Researcher: The binder covers a patch of strand, loop and helix on TsaE, a tRNA threonylcarbamoyladenosine biosynthesis protein from Lentisphaerota.

The target sequence is MNIDRKLLSHSESETEAFAETLAKELPRGRVLTLDGDLGAGKTVFSRGFARGLGITEPVSSPTYTIIQEYPLPGGGMLYHLDLYRIACSASALAFGVDEFLDDPDSLALIEWPERIADIIPGDAIQVRIRHISDMEREISVTGNC

The starting 69-residue minibinder is FRLSEAEAERLGQRQRDLFRAISRTANEILRLIDERGGSEEQRQLVKDAYAAAADSSLAIMDLIDRLAQ

Structure prediction before any mutation:
Amino acid sequence: MNIDRKLLSHSESETEAFAETLAKELPRGRVLTLDGDLGAGKTVFSRGFARGLGITEPVSSPTYTIIQEYPLPGGGMLYHLDLYRIACSASALAFGVDEFLDDPDSLALIEWPERIADIIPGDAIQVRIRHISDMEREISVTGNC
Amino acid sequence: FRLSEAEAERLGQRQRDLFRAISRTANEILRLIDERGGSEEQRQLVKDAYAAAADSSLAIMDLIDRLAQ
Repeated sequence: MNIDRKLLSHSESETEAFAETLAKELPRGRVLTLDGDLGAGKTVFSRGFARGLGITEPVSSPTYTIIQEYPLPGGGMLYHLDLYRIACSASALAFGVDEFLDDPDSLALIEWPERIADIIPGDAIQVRIRHISDMEREISVTGNC
Repeated sequence: FRLSEAEAERLGQRQRDLFRAISRTANEILRLIDERGGSEEQRQLVKDAYAAAADSSLAIMDLIDRLAQ
């Protein structure tokens, strides 16, 4: 199944709702890459995405930690990864990132995916958030499910 | 002295498991700080501890790799 969706979002609420809807549609075992400019709303998207999975814990920015884990209702995990501080795939593998990408019961949401481009699955779902104006973001989702 | 391939794999997995436990602890503390209104200074202490643990984990993984060559 192919996904090709785009939203011109005018608020944080619209971004969260879009992410929530997407999360409810995805099967476990998928990897999502999240790319966006400074201040583009990646944390807002992540909150909505986690809400769509039924996560009730607060979702914070992973910018300062490499790995955040959120248990999913019914089993499995959401792995929220921020690879900003990771120089290359070898360093990511030292932290076991491949184990998170390969977990069939879980979902992985990866910020700064270019740091490990060579181990990102070819069927990863690409989420891109682009700043349009103060209150407007373009969110695009592409990939094969 | 040289680690066998099996020893290097076992010790490497142990180190990854240990870092994952440390990461869970740090993330839980950050979550509690966010829920209960802790200070930015308190948040920075957790971030610094996390970074130190990550550096230590990378150093140990590098050591295991070197001793297995």

How do they meet?

Modeller: The binder's first helix runs past the target's T65, I67, E69 and E99, and its second past the target's Y64, S91, A94 and F95. All structures and binding outcomes here are computed, not measured. Residues are the binder's unless assigned to the target, and each variant is compared with the parent sequence, the best design so far.

Researcher: In what direction, if any, would S to N at position 23 move binding?

Modeller: Upward, the predictions say. On the first helix, N23 keeps serine's hydrogen bond to the backbone of target I67 and also packs against that residue. The longer side chain probably fits better, although F19 and Y50 lose their own contacts there. N23 enters the parent sequence.

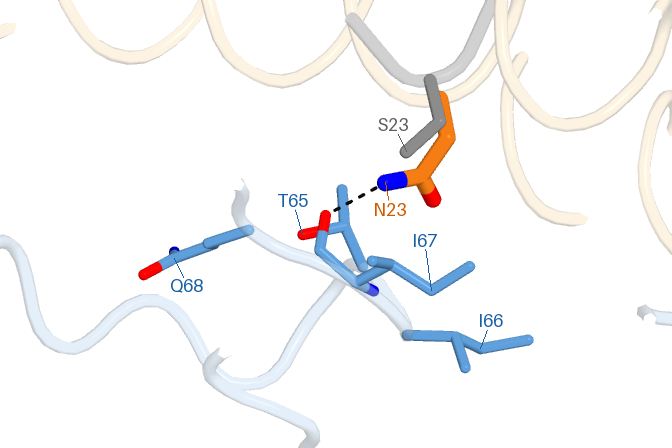
S to N at position 23 beside target T65 to Q68, with the old side chain gray, the new one orange and target residues blue. Here and below, any dashes link polar atoms that lie close in one sampled model; the text goes by what most predictions agree on, which may be fewer bonds.

Researcher: Does the variant with R to L at position 16 and M to N at position 61 bind more tightly?

Modeller: No, far less tightly in the model, with no reliable pose. R16 lies against target A94, F95 and G96 and forms a salt bridge with target E99, while M61, on the second helix, touches target A94. Leucine cannot pair with an acid, a plausible cost, but either substitution could be responsible.

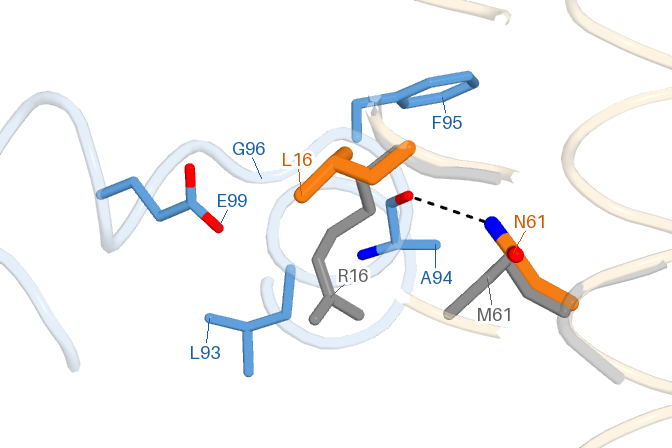
R to L at position 16 and M to N at position 61, near target A94, F95 and E99.

Researcher: Do A to V at position 51 and L to I at position 58 leave affinity intact?

Modeller: No, predicted affinity drops. Position 51 only grazes target R85 either way. L58 rests on target S91 and F95, whereas I58 reaches only F95, so earlier branching may suit this spot poorly.

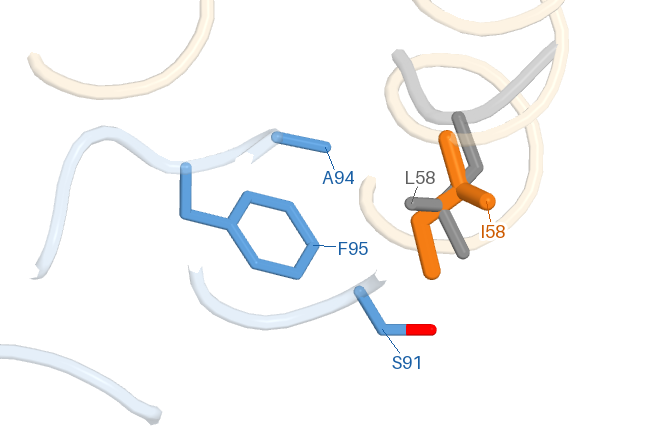
L to I at position 58, near target S91, A94 and F95.

Researcher: Which way would R to G at position 20 with M to Y at position 61 move binding?

Modeller: Downward, as modelled. Glycine gives up arginine's salt bridge to target E69, hydrogen bond to target Y79 and packing on target F100. Y61 adds target L93 to its contact with A94, but L58 slips off target F95. The losses seem to outweigh the gain.

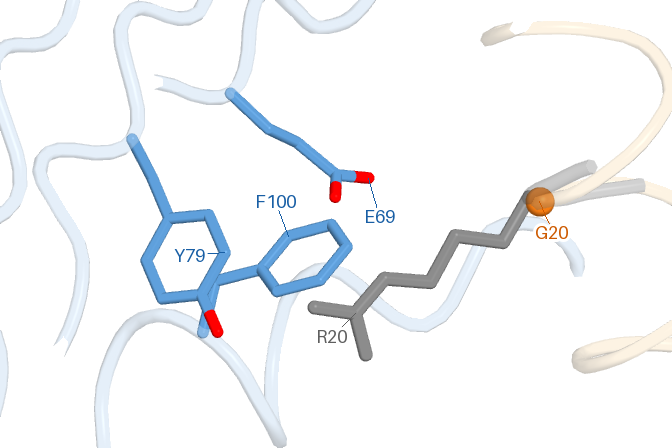
R to G at position 20, near target E69, Y79 and F100.

Researcher: Is binding tighter with R to N at position 24 and M to L at position 61?

Modeller: No, it is predicted to be much weaker, and the binder cannot be placed with confidence. Neutral asparagine cannot replace the salt bridge from R24 to target E69. That may matter, though leucine's effect beside target A94 cannot be separated out.

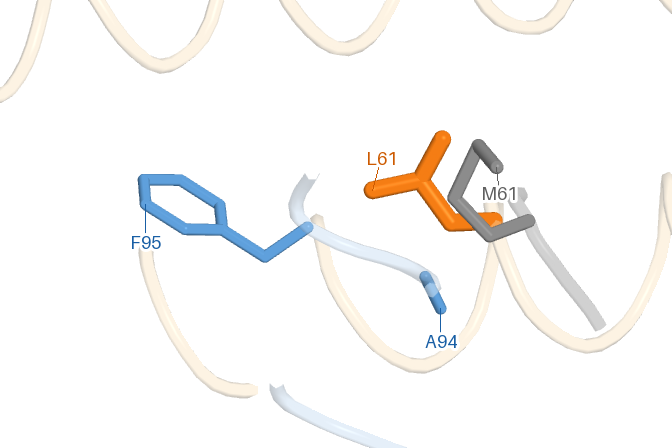
M to L at position 61, near target A94 and F95.

Researcher: Does affinity survive F to Y at position 19 with L to S at position 58?

Modeller: No, computed affinity falls sharply, and no dependable pose emerges. In the parent sequence F19 touches target I66, and both residues pack against target F95. Adding a hydroxyl to one and shrinking the other probably spoils this hydrophobic cluster.

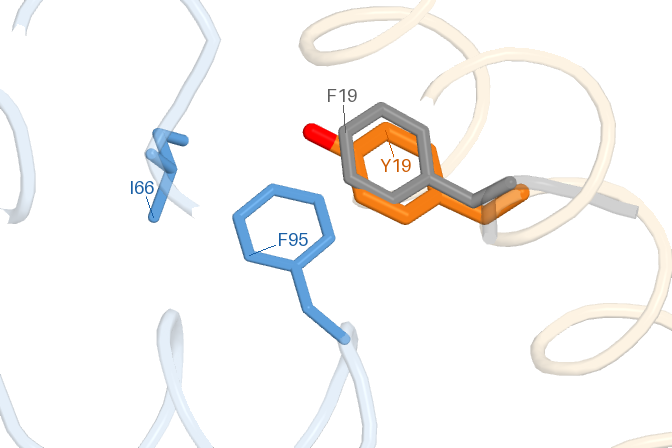
F to Y at position 19, near target I66 and F95.

Researcher: Where would L to F at position 30 with A to D at position 51 take binding?

Modeller: Upward, by prediction. L30 hardly reaches target T65, but the larger F30 lies against target Y64 and T65. D51 turns a glancing contact with target R85 into a salt bridge, and D55 pairs with that arginine too. Either substitution may help, and both are carried forward.

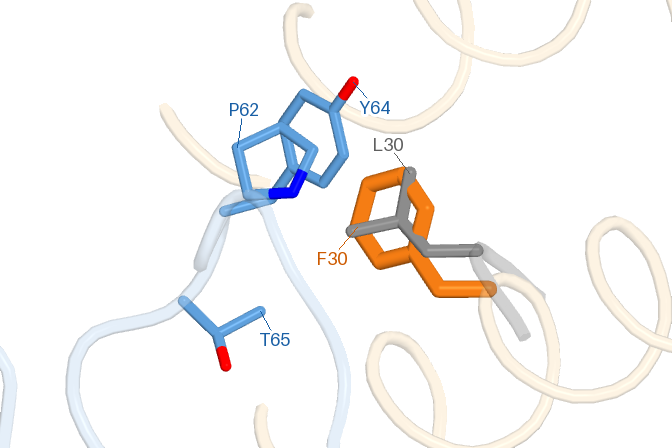
L to F at position 30, near target P62, Y64 and T65.

Researcher: Does the variant with F to W at position 19 and K to W at position 47 bind more tightly?

Modeller: No, less tightly in the prediction. W47, on the second helix, meets target Y64 as lysine does. W19 keeps target F95 but loses I66, suggesting that the bigger ring fits less well.

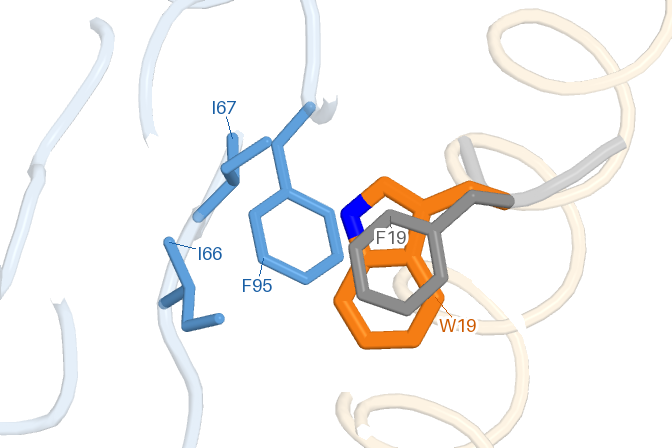
F to W at position 19, near target I66, I67 and F95.

Researcher: Do F to Y at position 19 and A to E at position 54 preserve affinity?

Modeller: No, modelled affinity drops steeply. Y19 retains phenylalanine's contacts. E54 still touches target F95 and gains a salt bridge to target R85, while D55 loses its own and N23 stops packing on target I67. Polar groups beside a hydrophobic patch may be costly to bury, but the contacts alone don't explain so large a fall.

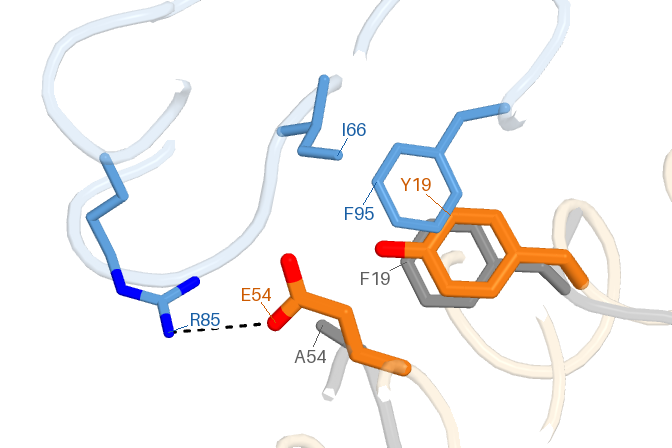
F to Y at position 19 and A to E at position 54, near target I66, R85 and F95.

Researcher: How would N to E at position 23 with N to Y at position 27 move binding?

Modeller: Far downward in the model, leaving the pose uncertain. Both asparagines hydrogen-bond to the backbone of target I67, and N27 also to target T65. An acid and a bulky ring probably cannot reproduce that close pairing.

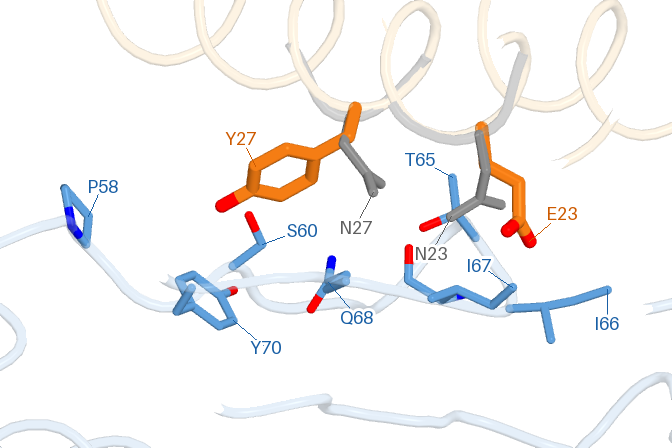
N to E at position 23 and N to Y at position 27, laid onto the earlier design's pose near target T65 to Q68.

Researcher: Do A to M at position 54 and S to T at position 57 give tighter binding?

Modeller: Yes, the prediction is tighter. M54 offers target F95 a longer nonpolar side chain, and T57 packs on a ring that serine only brushes. N27 gains a hydrogen bond to target Q68. Better coverage of the ring seems to outweigh losing the D55 salt bridge and bringing D17 near the like-charged target E99. Both substitutions join the parent sequence.

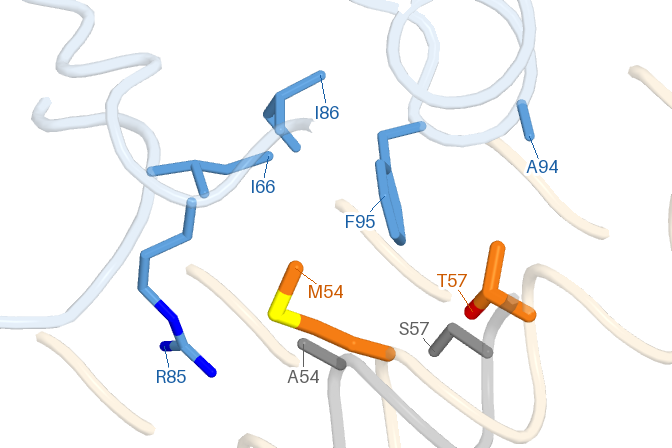
A to M at position 54 and S to T at position 57, near target I66, R85 and F95.

Researcher: Do R to K at position 20 and K to H at position 47 leave affinity intact?

Modeller: Yes, predicted affinity is about the same. K20 stays on target F100 and trades the salt bridge with target E69 for one with E99, so either acid may serve. H47 still touches target Y64, though D51 loses its contacts with that tyrosine. The parent sequence stands.

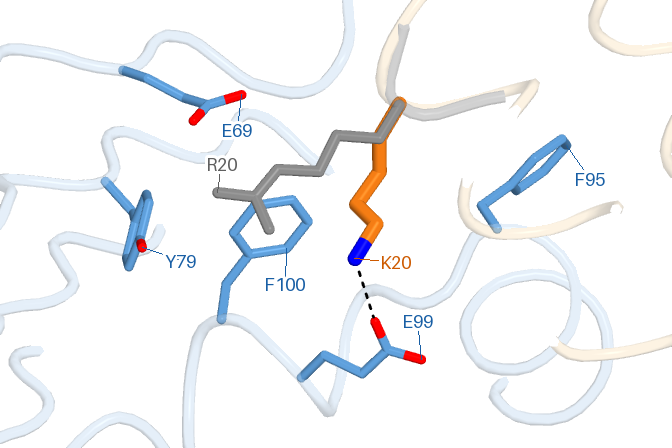
R to K at position 20, near target E69, E99 and F100.

Researcher: In what direction would R to E at position 20 with K to V at position 47 move binding?

Modeller: Steeply downward, as computed. E20 still packs on target F100 but sets a negative charge beside target E69, probably turning attraction into repulsion. V47 keeps touching target Y64, while Y50 and D51 lose hold of it, which may add to the cost.

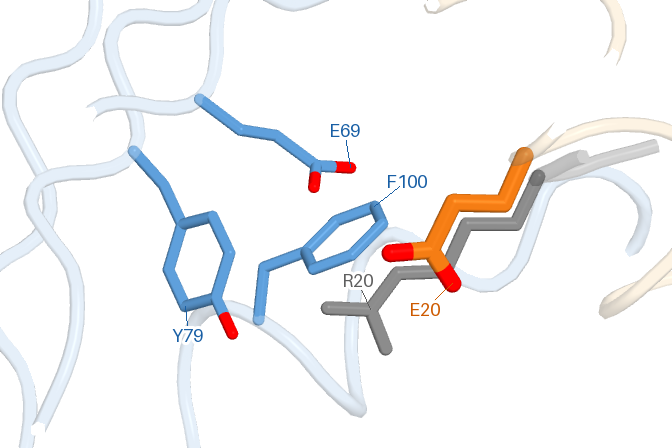
R to E at position 20, near target E69, Y79 and F100.

Researcher: Does the variant with N to T at position 27 and T to Y at position 57 bind more tightly?

Modeller: No, far less tightly by prediction. The shorter T27 keeps the hydrogen bond to target T65 but loses those to target Q68 and the I67 backbone. Y57 stays on target F95 and bonds to the target's A94 backbone, yet Q13 lets go of target E99. Short reach and excess bulk could both contribute.

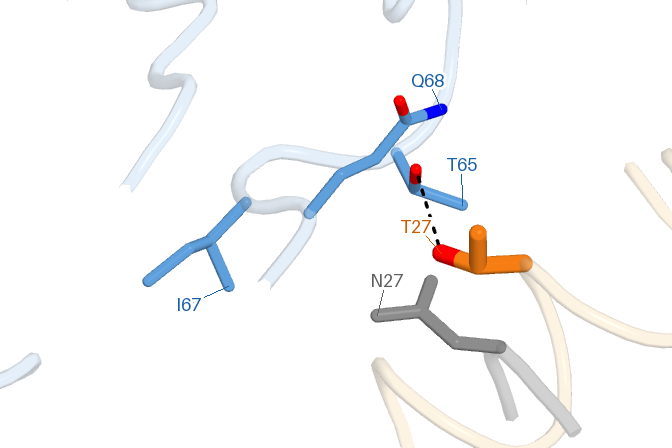
N to T at position 27, near target T65, I67 and Q68.

Researcher: Does M to A at position 54, on its own, leave affinity intact?

Modeller: No, expected affinity drops. Alanine still touches target F95 and the D55 salt bridge returns, but N27 loses target Q68 and Y50 leaves target Y64. This isolates a benefit from methionine, probably through fuller packing.

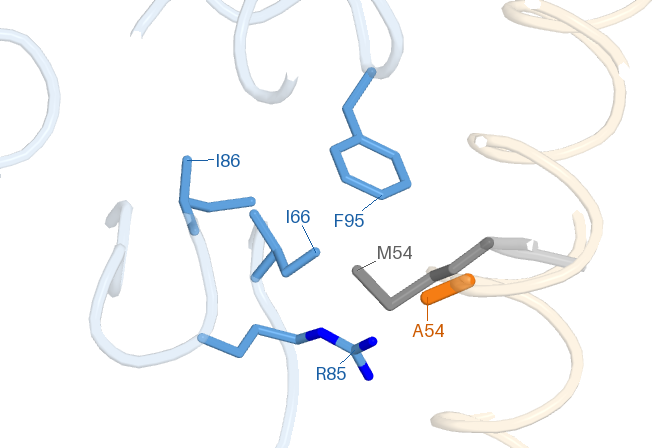
M to A at position 54, near target I66, R85, I86 and F95.

Researcher: Which way would K to E at position 47 with M to V at position 54 shift binding?

Modeller: Downward, in the model. E47 remains on target Y64 and V54 on target F95, but F19 loses target I66. Valine may fill the space less well than methionine, though the charge reversal could also matter.

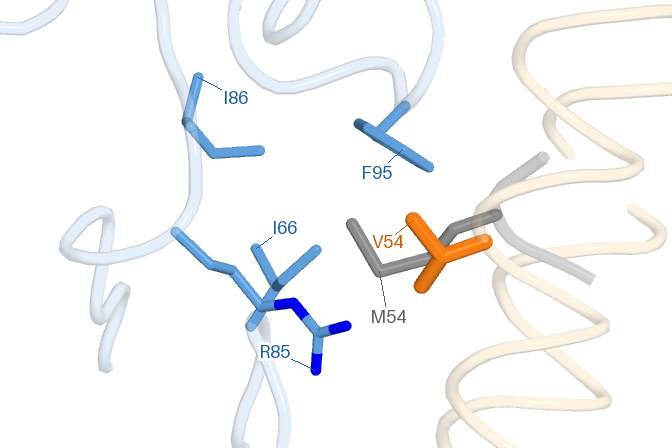
M to V at position 54, near target I66, R85, I86 and F95.

Researcher: Is binding tighter with Q to R at position 13 and T to S at position 57?

Modeller: No, it is predicted to be weaker. Q13, on the first helix, hydrogen-bonds to target E99, whereas R13 finds no lasting partner despite its complementary charge. S57 still touches target F95, with a methyl group less to offer. Either change could explain the decline.

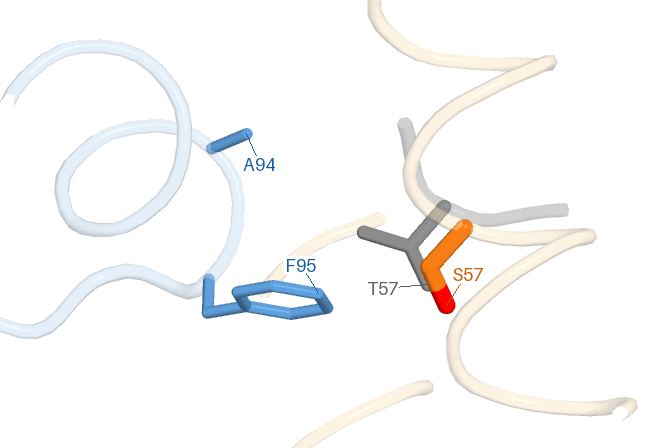
T to S at position 57, near target A94 and F95.

Researcher: Do A to V at position 26 and M to Q at position 61 leave affinity intact?

Modeller: No, predicted affinity actually increases. On the first helix, V26 packs against target T65, which alanine scarcely reaches. Q61 touches target A94 as methionine does. Valine provides the visible gain, though neither substitution is isolated, and both are kept.

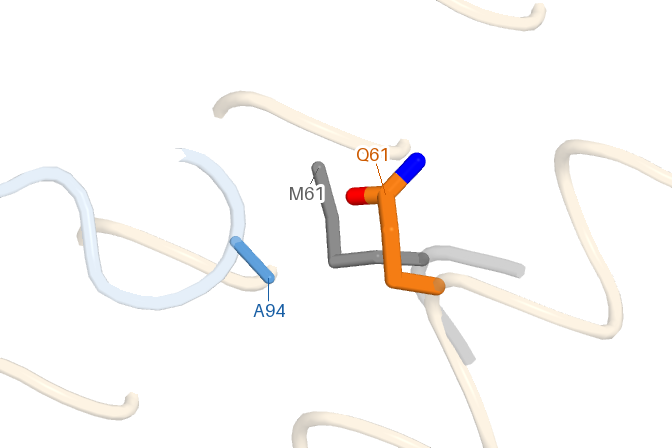
M to Q at position 61, beside target A94.

Researcher: Which design is best overall?

Modeller: That variant, which has a confidently modelled interface and is predicted to bind far better than the starting design.

Its sequence is FRLSEAEAERLGQRQRDLFRAINRTVNEIFRLIDERGGSEEQRQLVKDAYDAAMDSTLAIQDLIDRLAQ

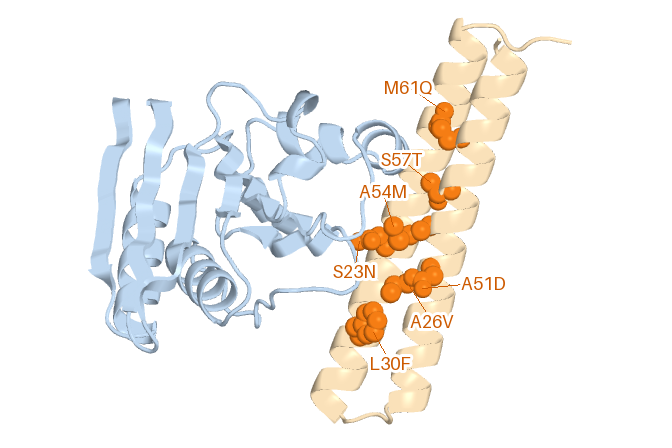
The whole final complex, with the target pale blue, the binder pale orange and side chains that differ from the start as orange spheres.

Researcher: What does this target want from a binder?

Modeller: The predictions favor nonpolar side chains around target F95: F19, M54 and L58, supported by T57. Along target Y64 to Q68, they favor asparagines at 23 and 27 for backbone hydrogen bonds, with V26 and F30 packing alongside. They also favor matched charges, with positive residues at 16, 20 and 24 facing target E69 and E99, and D51 facing target R85.

They argue against an acid or glycine at 20, larger rings at 19, small or charged residues at 54, and replacing the two asparagines. Most of these preferences come from paired substitutions, so individual contributions remain uncertain, and the case for methionine at 54 and asparagine at 23 is the most direct.